An arginine on a helix of the target, a bacterial DUF4440 domain-containing protein, lies amid the site considered here, flanked by tyrosines and acidic side chains. An 89-residue minibinder meets this surface with its third and fourth helices and its C-terminus. All structures and binding outcomes below are computed, and none has been measured.

Target sequence: MEPTFKTLSHLVDIQDQLSKMEPIFHHPEYGDSREALEQMTDESFWEVGASGRRYSRKYIIDTVLQRQLDAYEENWQAQDFYCQEIAQDNYLLTYTLHQSTRVTRRSTLWRRTSSGWKIVYHQGTVVT

Starting binder: SILEEHLTPEERAEYQALRAAGPDAQAAYYDLLVRVYFRLKPRRDRISARIAELEADGSPGAQREAARLRAVLKPLRKVLYNLNYALYF

Each mutant is compared with the template, the best design so far, which is initially the starting binder.

## Mutant 1: position 44

The prediction for glutamine in place of Arg44 is that binding is sharply down. In the template, this helix 3 arginine forms a salt bridge with the target's Asp70. Glutamine is shorter and neutral, so the lost charge pairing is a likely cause, although the mutant cannot be placed reliably on the target.

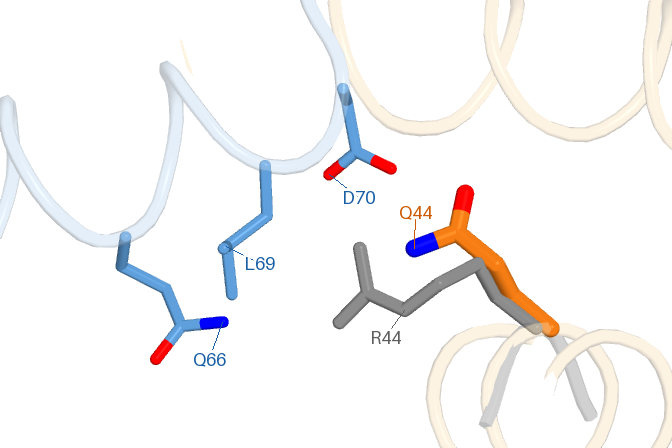
Glutamine (orange) in place of Arg44 (gray), overlaid on the template's pose, with target residues Gln66, Leu69 and Asp70 (blue). The close-ups each come from a single predicted structure, whose polar contacts are dashed; the text goes by what most predictions agree on, which may be fewer bonds.

## Mutant 2: position 87

The binder bearing phenylalanine in place of Leu87 is predicted to stick far worse than the template. Leu87, on helix 4, hydrogen bonds to the target's Tyr55 through its backbone, which phenylalanine could also do. The ring may be too bulky, but there is no dependable model of the complex to check.

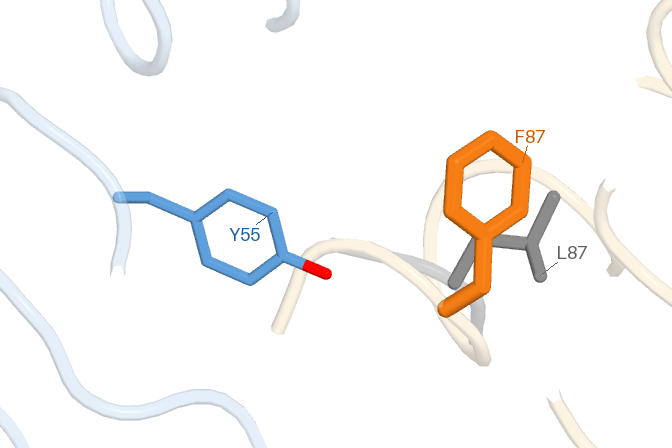
Phenylalanine in place of Leu87, with target Tyr55.

## Mutant 3: position 44

Valine in place of Arg44 strongly disfavors modelled binding. Its binding geometry is uncertain, but a short hydrocarbon cannot form a salt bridge with the target's Asp70. Since polar and nonpolar replacements both fare badly, arginine's charge and reach probably matter.

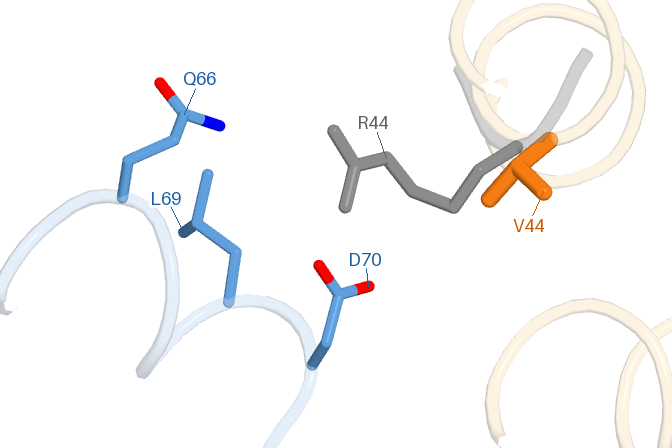
Valine in place of Arg44, overlaid on the template's pose, with target Gln66, Leu69 and Asp70.

## Mutant 4: positions 26 and 37

With glutamate in place of Gln26 and valine in place of Tyr37, the binder is expected to bind much more weakly. The original helix 3 residues only graze the target's Ser51 and Gln66, respectively. No trustworthy complex emerges, and such light contacts neither explain the loss nor single out one substitution.

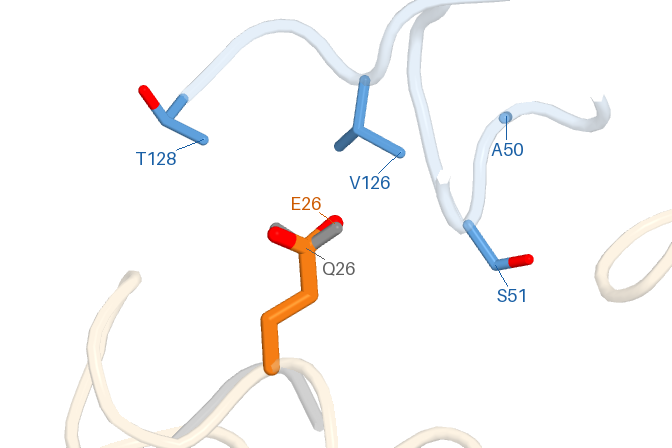
Glutamate in place of Gln26, overlaid on the template's pose, with target Ala50, Ser51, Val126 and Thr128.

## Mutant 5: position 80

For tyrosine in place of Leu80, computed binding is far lower. Leu80 rests against the target's Asp70 from helix 4. A larger ring might crowd the salt bridge there, though the mutant's placement is too uncertain to tell.

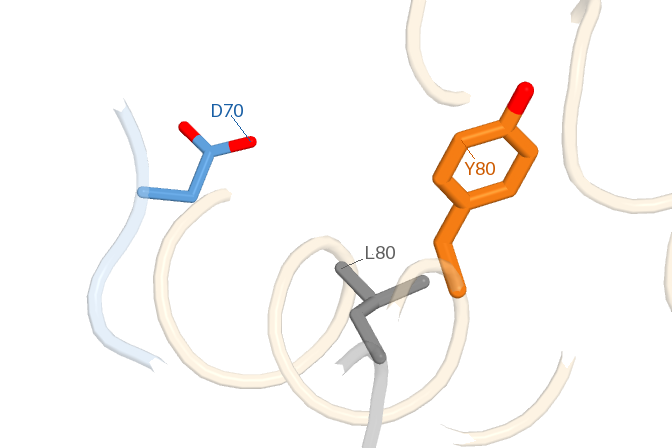
Tyrosine in place of Leu80, with target Asp70.

## Mutant 6: positions 85 and 89

The call for asparagine in place of Tyr85 and glycine in place of Phe89 is that predicted binding is sharply up. Tyr85 lies against the target's His26, Arg67, Leu97 and Gln99, and the terminal Phe89 against its Phe25, Glu47, Ile60 and Val64. The smaller residues give up this packing and a backbone bond to target Ala50, but keep their backbone hydrogen bonds to target Arg102 and Arg106.

Elsewhere, binder Arg44 gains a hydrogen bond to target Gln66, binder Tyr81 trades target His26 for Glu74, and binder Leu80 leaves target Asp70. Less bulk may let the helices settle more favorably, but neither substitution can be credited alone. Both enter the template.

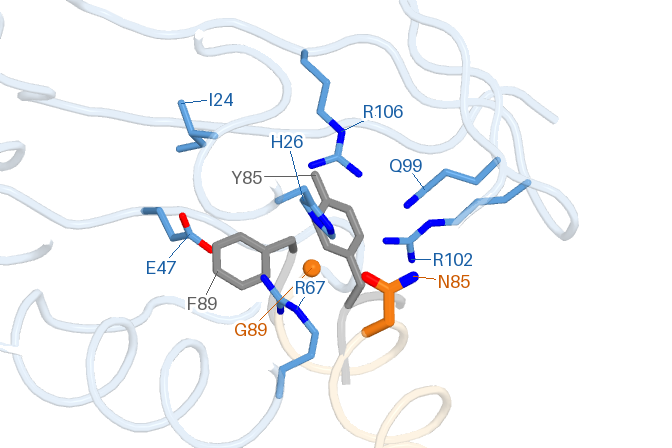
Asparagine in place of Tyr85 and glycine in place of Phe89, with target residues including His26, Glu47, Arg67, Arg102 and Arg106.

## Mutant 7: position 88

The binder bearing threonine in place of Tyr88 is expected to hold the target far less well than the template. Near the end of helix 4, Tyr88 nestles against the target's Tyr55, Tyr59 and Thr63 and hydrogen bonds to Tyr59. Threonine instead touches target Ile60 and Thr63, and both it and binder Asn85 bond to target Arg67. These new bonds apparently cannot replace the aromatic ring and its hydroxyl.

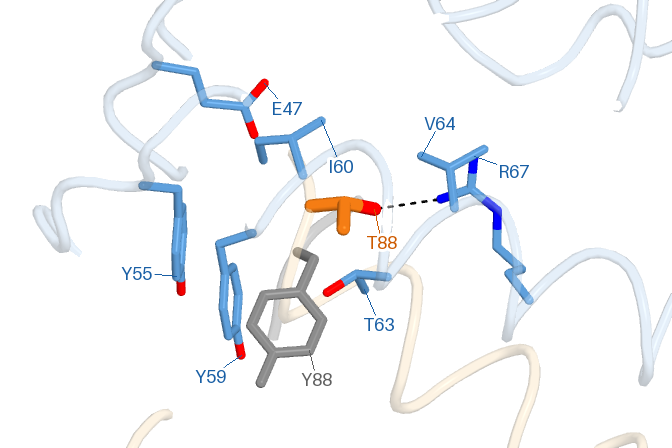
Threonine in place of Tyr88, with target residues including Tyr55, Tyr59, Ile60, Thr63 and Arg67.

## Mutant 8: position 84

Histidine in place of Asn84, within helix 4, strongly disfavors predicted binding. Asparagine hydrogen bonds to the target's Arg67 and the backbone of its Thr63. Histidine keeps the backbone bond and adds contact with Thr63, but lies against Arg67 without bonding to it. Other contacts also form, including binder Tyr81 with target His26, so asparagine's compact fit seems to matter more than extra contacts.

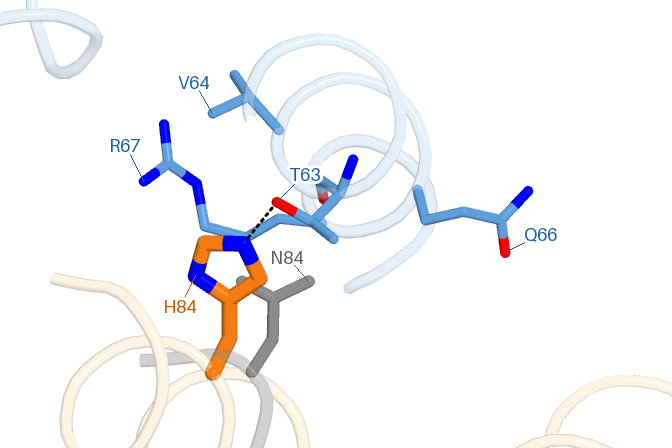
Histidine in place of Asn84, with target Thr63, Val64, Gln66 and Arg67.

## Mutant 9: position 86

With tyrosine in place of Ala86, the binder is predicted to bind more strongly. Alanine only brushes the target's Arg102, whereas tyrosine hydrogen bonds to it through the backbone, and the backbone of binder Gly89 gains a bond to target His26. Both gains involve the main chain, so the ring may act by repositioning the end of helix 4. Tyr86 joins the template.

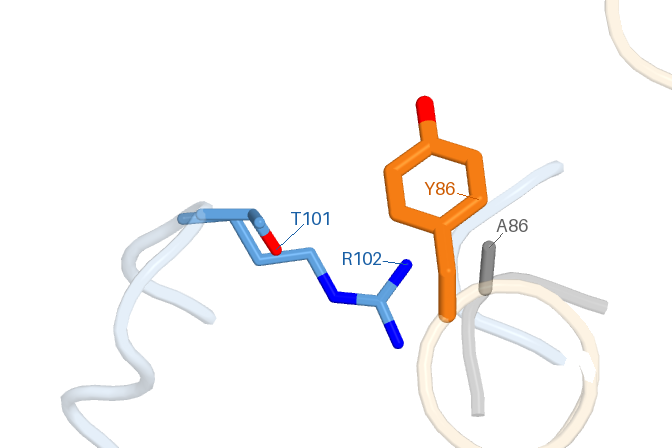
Tyrosine in place of Ala86, with target Thr101 and Arg102.

## Mutant 10: position 88

For arginine in place of Tyr88, modelled binding is much lower, and no convincing arrangement is found. A flexible, charged chain is presumably a poor substitute for a ring seated against the target's Tyr55 and Tyr59, especially with target Arg67 nearby.

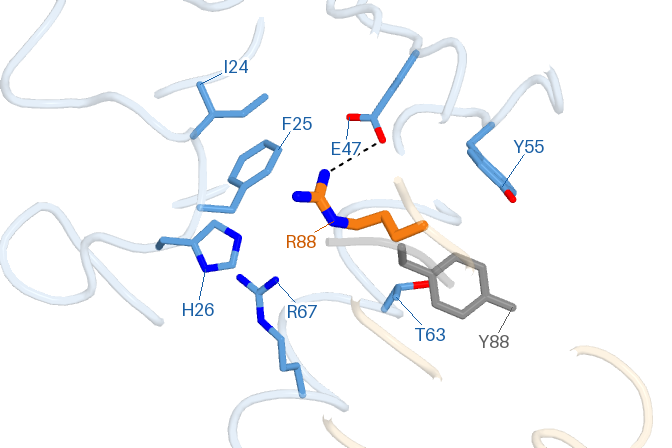
Arginine in place of Tyr88, with target residues including Glu47, Tyr55, Thr63 and Arg67.

## Mutant 11: position 88

The prediction for leucine in place of Tyr88 is that binding falls steeply. Leucine contacts the target's Tyr55, Ile60 and Thr63 but loses its Tyr59 altogether. Among other rearrangements, binder Arg77 and Asn84 lose hydrogen bonds to target Leu69 and Arg67. Together with threonine and arginine, this suggests that the site wants tyrosine's shape and hydroxyl, and that hydrophobicity alone is insufficient.

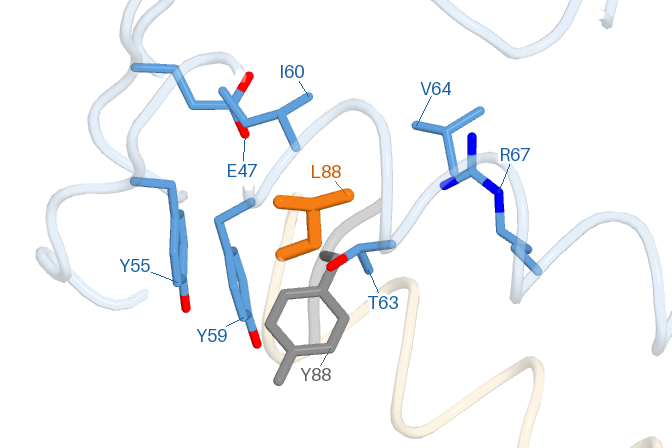
Leucine in place of Tyr88, with target residues including Tyr55, Tyr59, Ile60 and Thr63.

## Mutant 12: position 31

The binder bearing alanine in place of Asp31 is computed to stick far worse than the template. This helix 3 aspartate forms a salt bridge with the target's Arg53, while alanine makes no lasting contact. Binder Ala27 also loses its backbone bond to that arginine, and binder Lys41 leaves target Gln66. New contacts near the C-terminus do not compensate, suggesting that the charge pair anchors helix 3.

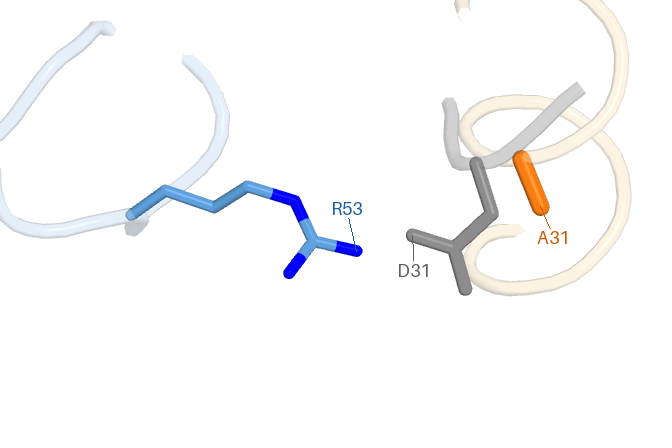
Alanine in place of Asp31, with target Arg53.

## Mutant 13: positions 44 and 81

Aspartate in place of both Arg44 and Tyr81 heavily disfavors predicted binding. Arg44 engages the target's Gln66 and Asp70, while Tyr81 lies against its Arg67, Tyr72 and Glu74 and bonds to the last. Carboxylates could be repelled by these acidic neighbors, but the complex is unresolved and the two effects cannot be separated.

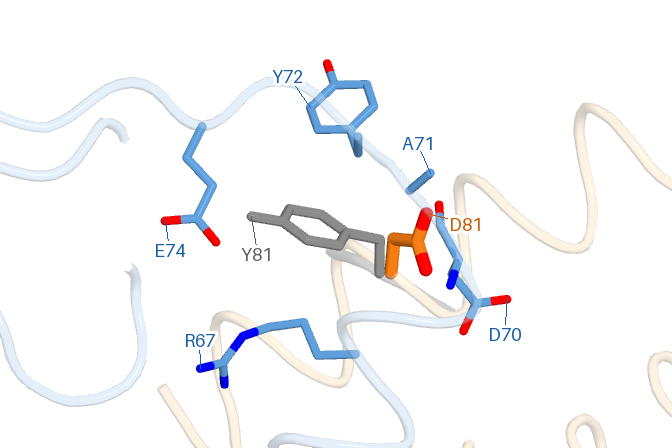
Aspartate in place of Tyr81, overlaid on the template's pose, with target Arg67, Asp70, Ala71, Tyr72 and Glu74.

## Mutant 14: position 84

With serine in place of Asn84, the binder is expected to bind far more weakly. No reliable structure results, but serine is probably too short to bridge the target's Thr63 and Arg67. Both a larger and a smaller polar residue thus fall short of asparagine.

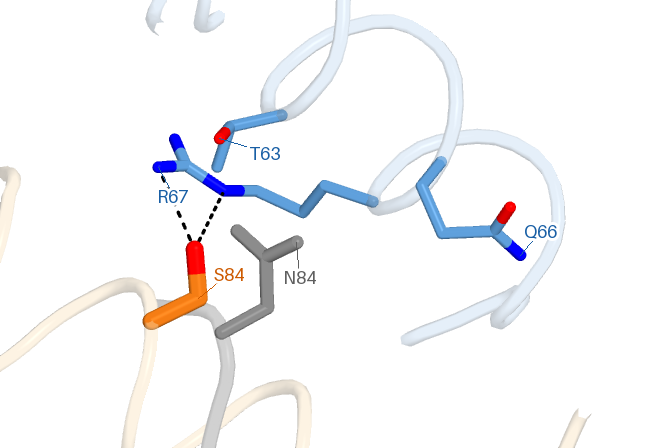
Serine in place of Asn84, with target Thr63, Gln66 and Arg67.

## Mutant 15: positions 81 and 85

For phenylalanine in place of Tyr81 and tyrosine in place of Asn85, computed binding is far lower. Phenylalanine stays against the target's Arg67 and Tyr72 and meets its Asp70, but lacks the hydroxyl that bonds to target Glu74. Tyr85 presses on target Arg67 and Gln99, which asparagine only skims. The missing hydroxyl, the restored bulk or both could be responsible.

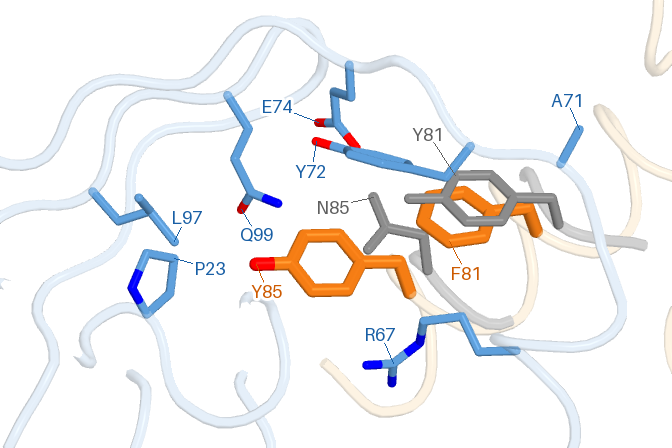
Phenylalanine in place of Tyr81 and tyrosine in place of Asn85, with target residues including Arg67, Tyr72, Glu74 and Gln99.

## Mutant 16: position 41

The call for threonine in place of Lys41 is that predicted binding is up. Lysine leans on the target's Gln66 from helix 3, whereas threonine scarcely reaches it, and binder Gly89 loses its bond to target His26. The contacts do not explain the gain. Thr41 is carried forward.

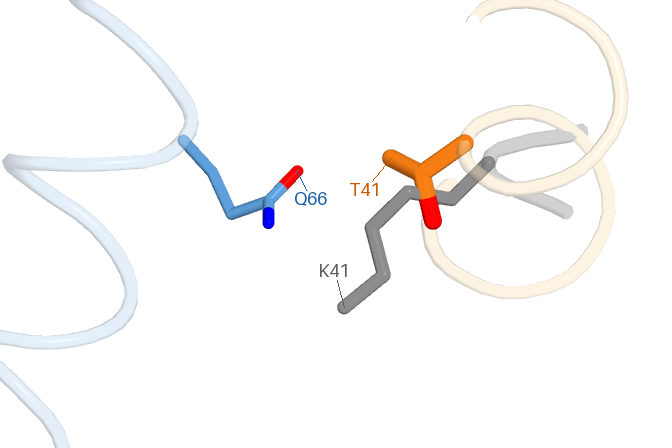
Threonine in place of Lys41, with target Gln66.

## What the target wants

Mutant 16 is the best design overall, combining Thr41, Asn85, Tyr86 and Gly89. Its interface is modelled with confidence, and its predicted binding is far better than the starting binder's.

Final sequence: SILEEHLTPEERAEYQALRAAGPDAQAAYYDLLVRVYFRLTPRRDRISARIAELEADGSPGAQREAARLRAVLKPLRKVLYNLNNYLYG

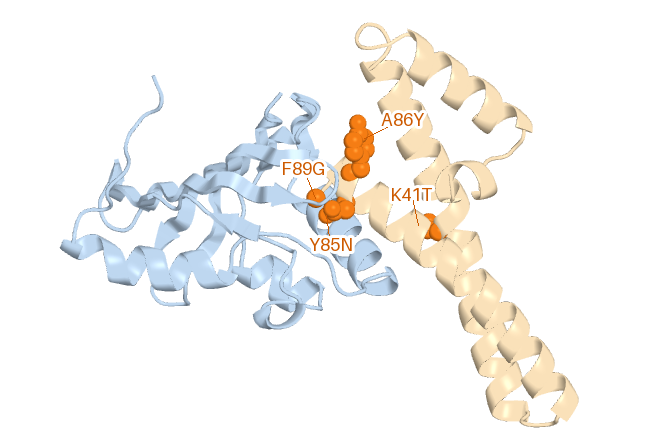
The final complex, with the target pale blue, the binder pale orange and side chains that differ from the start as orange spheres.

On helix 3, the predictions favor complementary charges: aspartate at 31 for the target's Arg53 and arginine at 44 for its Asp70. Threonine is preferred to lysine at 41. On helix 4, they favor asparagine at 84 to bridge target Thr63 and Arg67, and tyrosine at 88 against target Tyr55 and Tyr59. Tyrosine is also favored at 86, where the backbone meets target Arg102. Tyrosine at 81 and small residues at 85 and 89 are supported only by paired substitutions.

The predictions argue against neutralizing either salt bridge, resizing the binder's Asn84, replacing its Tyr88 with a nonaromatic residue, or exchanging its Leu80 or Leu87 for a ring. Well-placed polar groups appear to serve this surface better than simply adding bulk.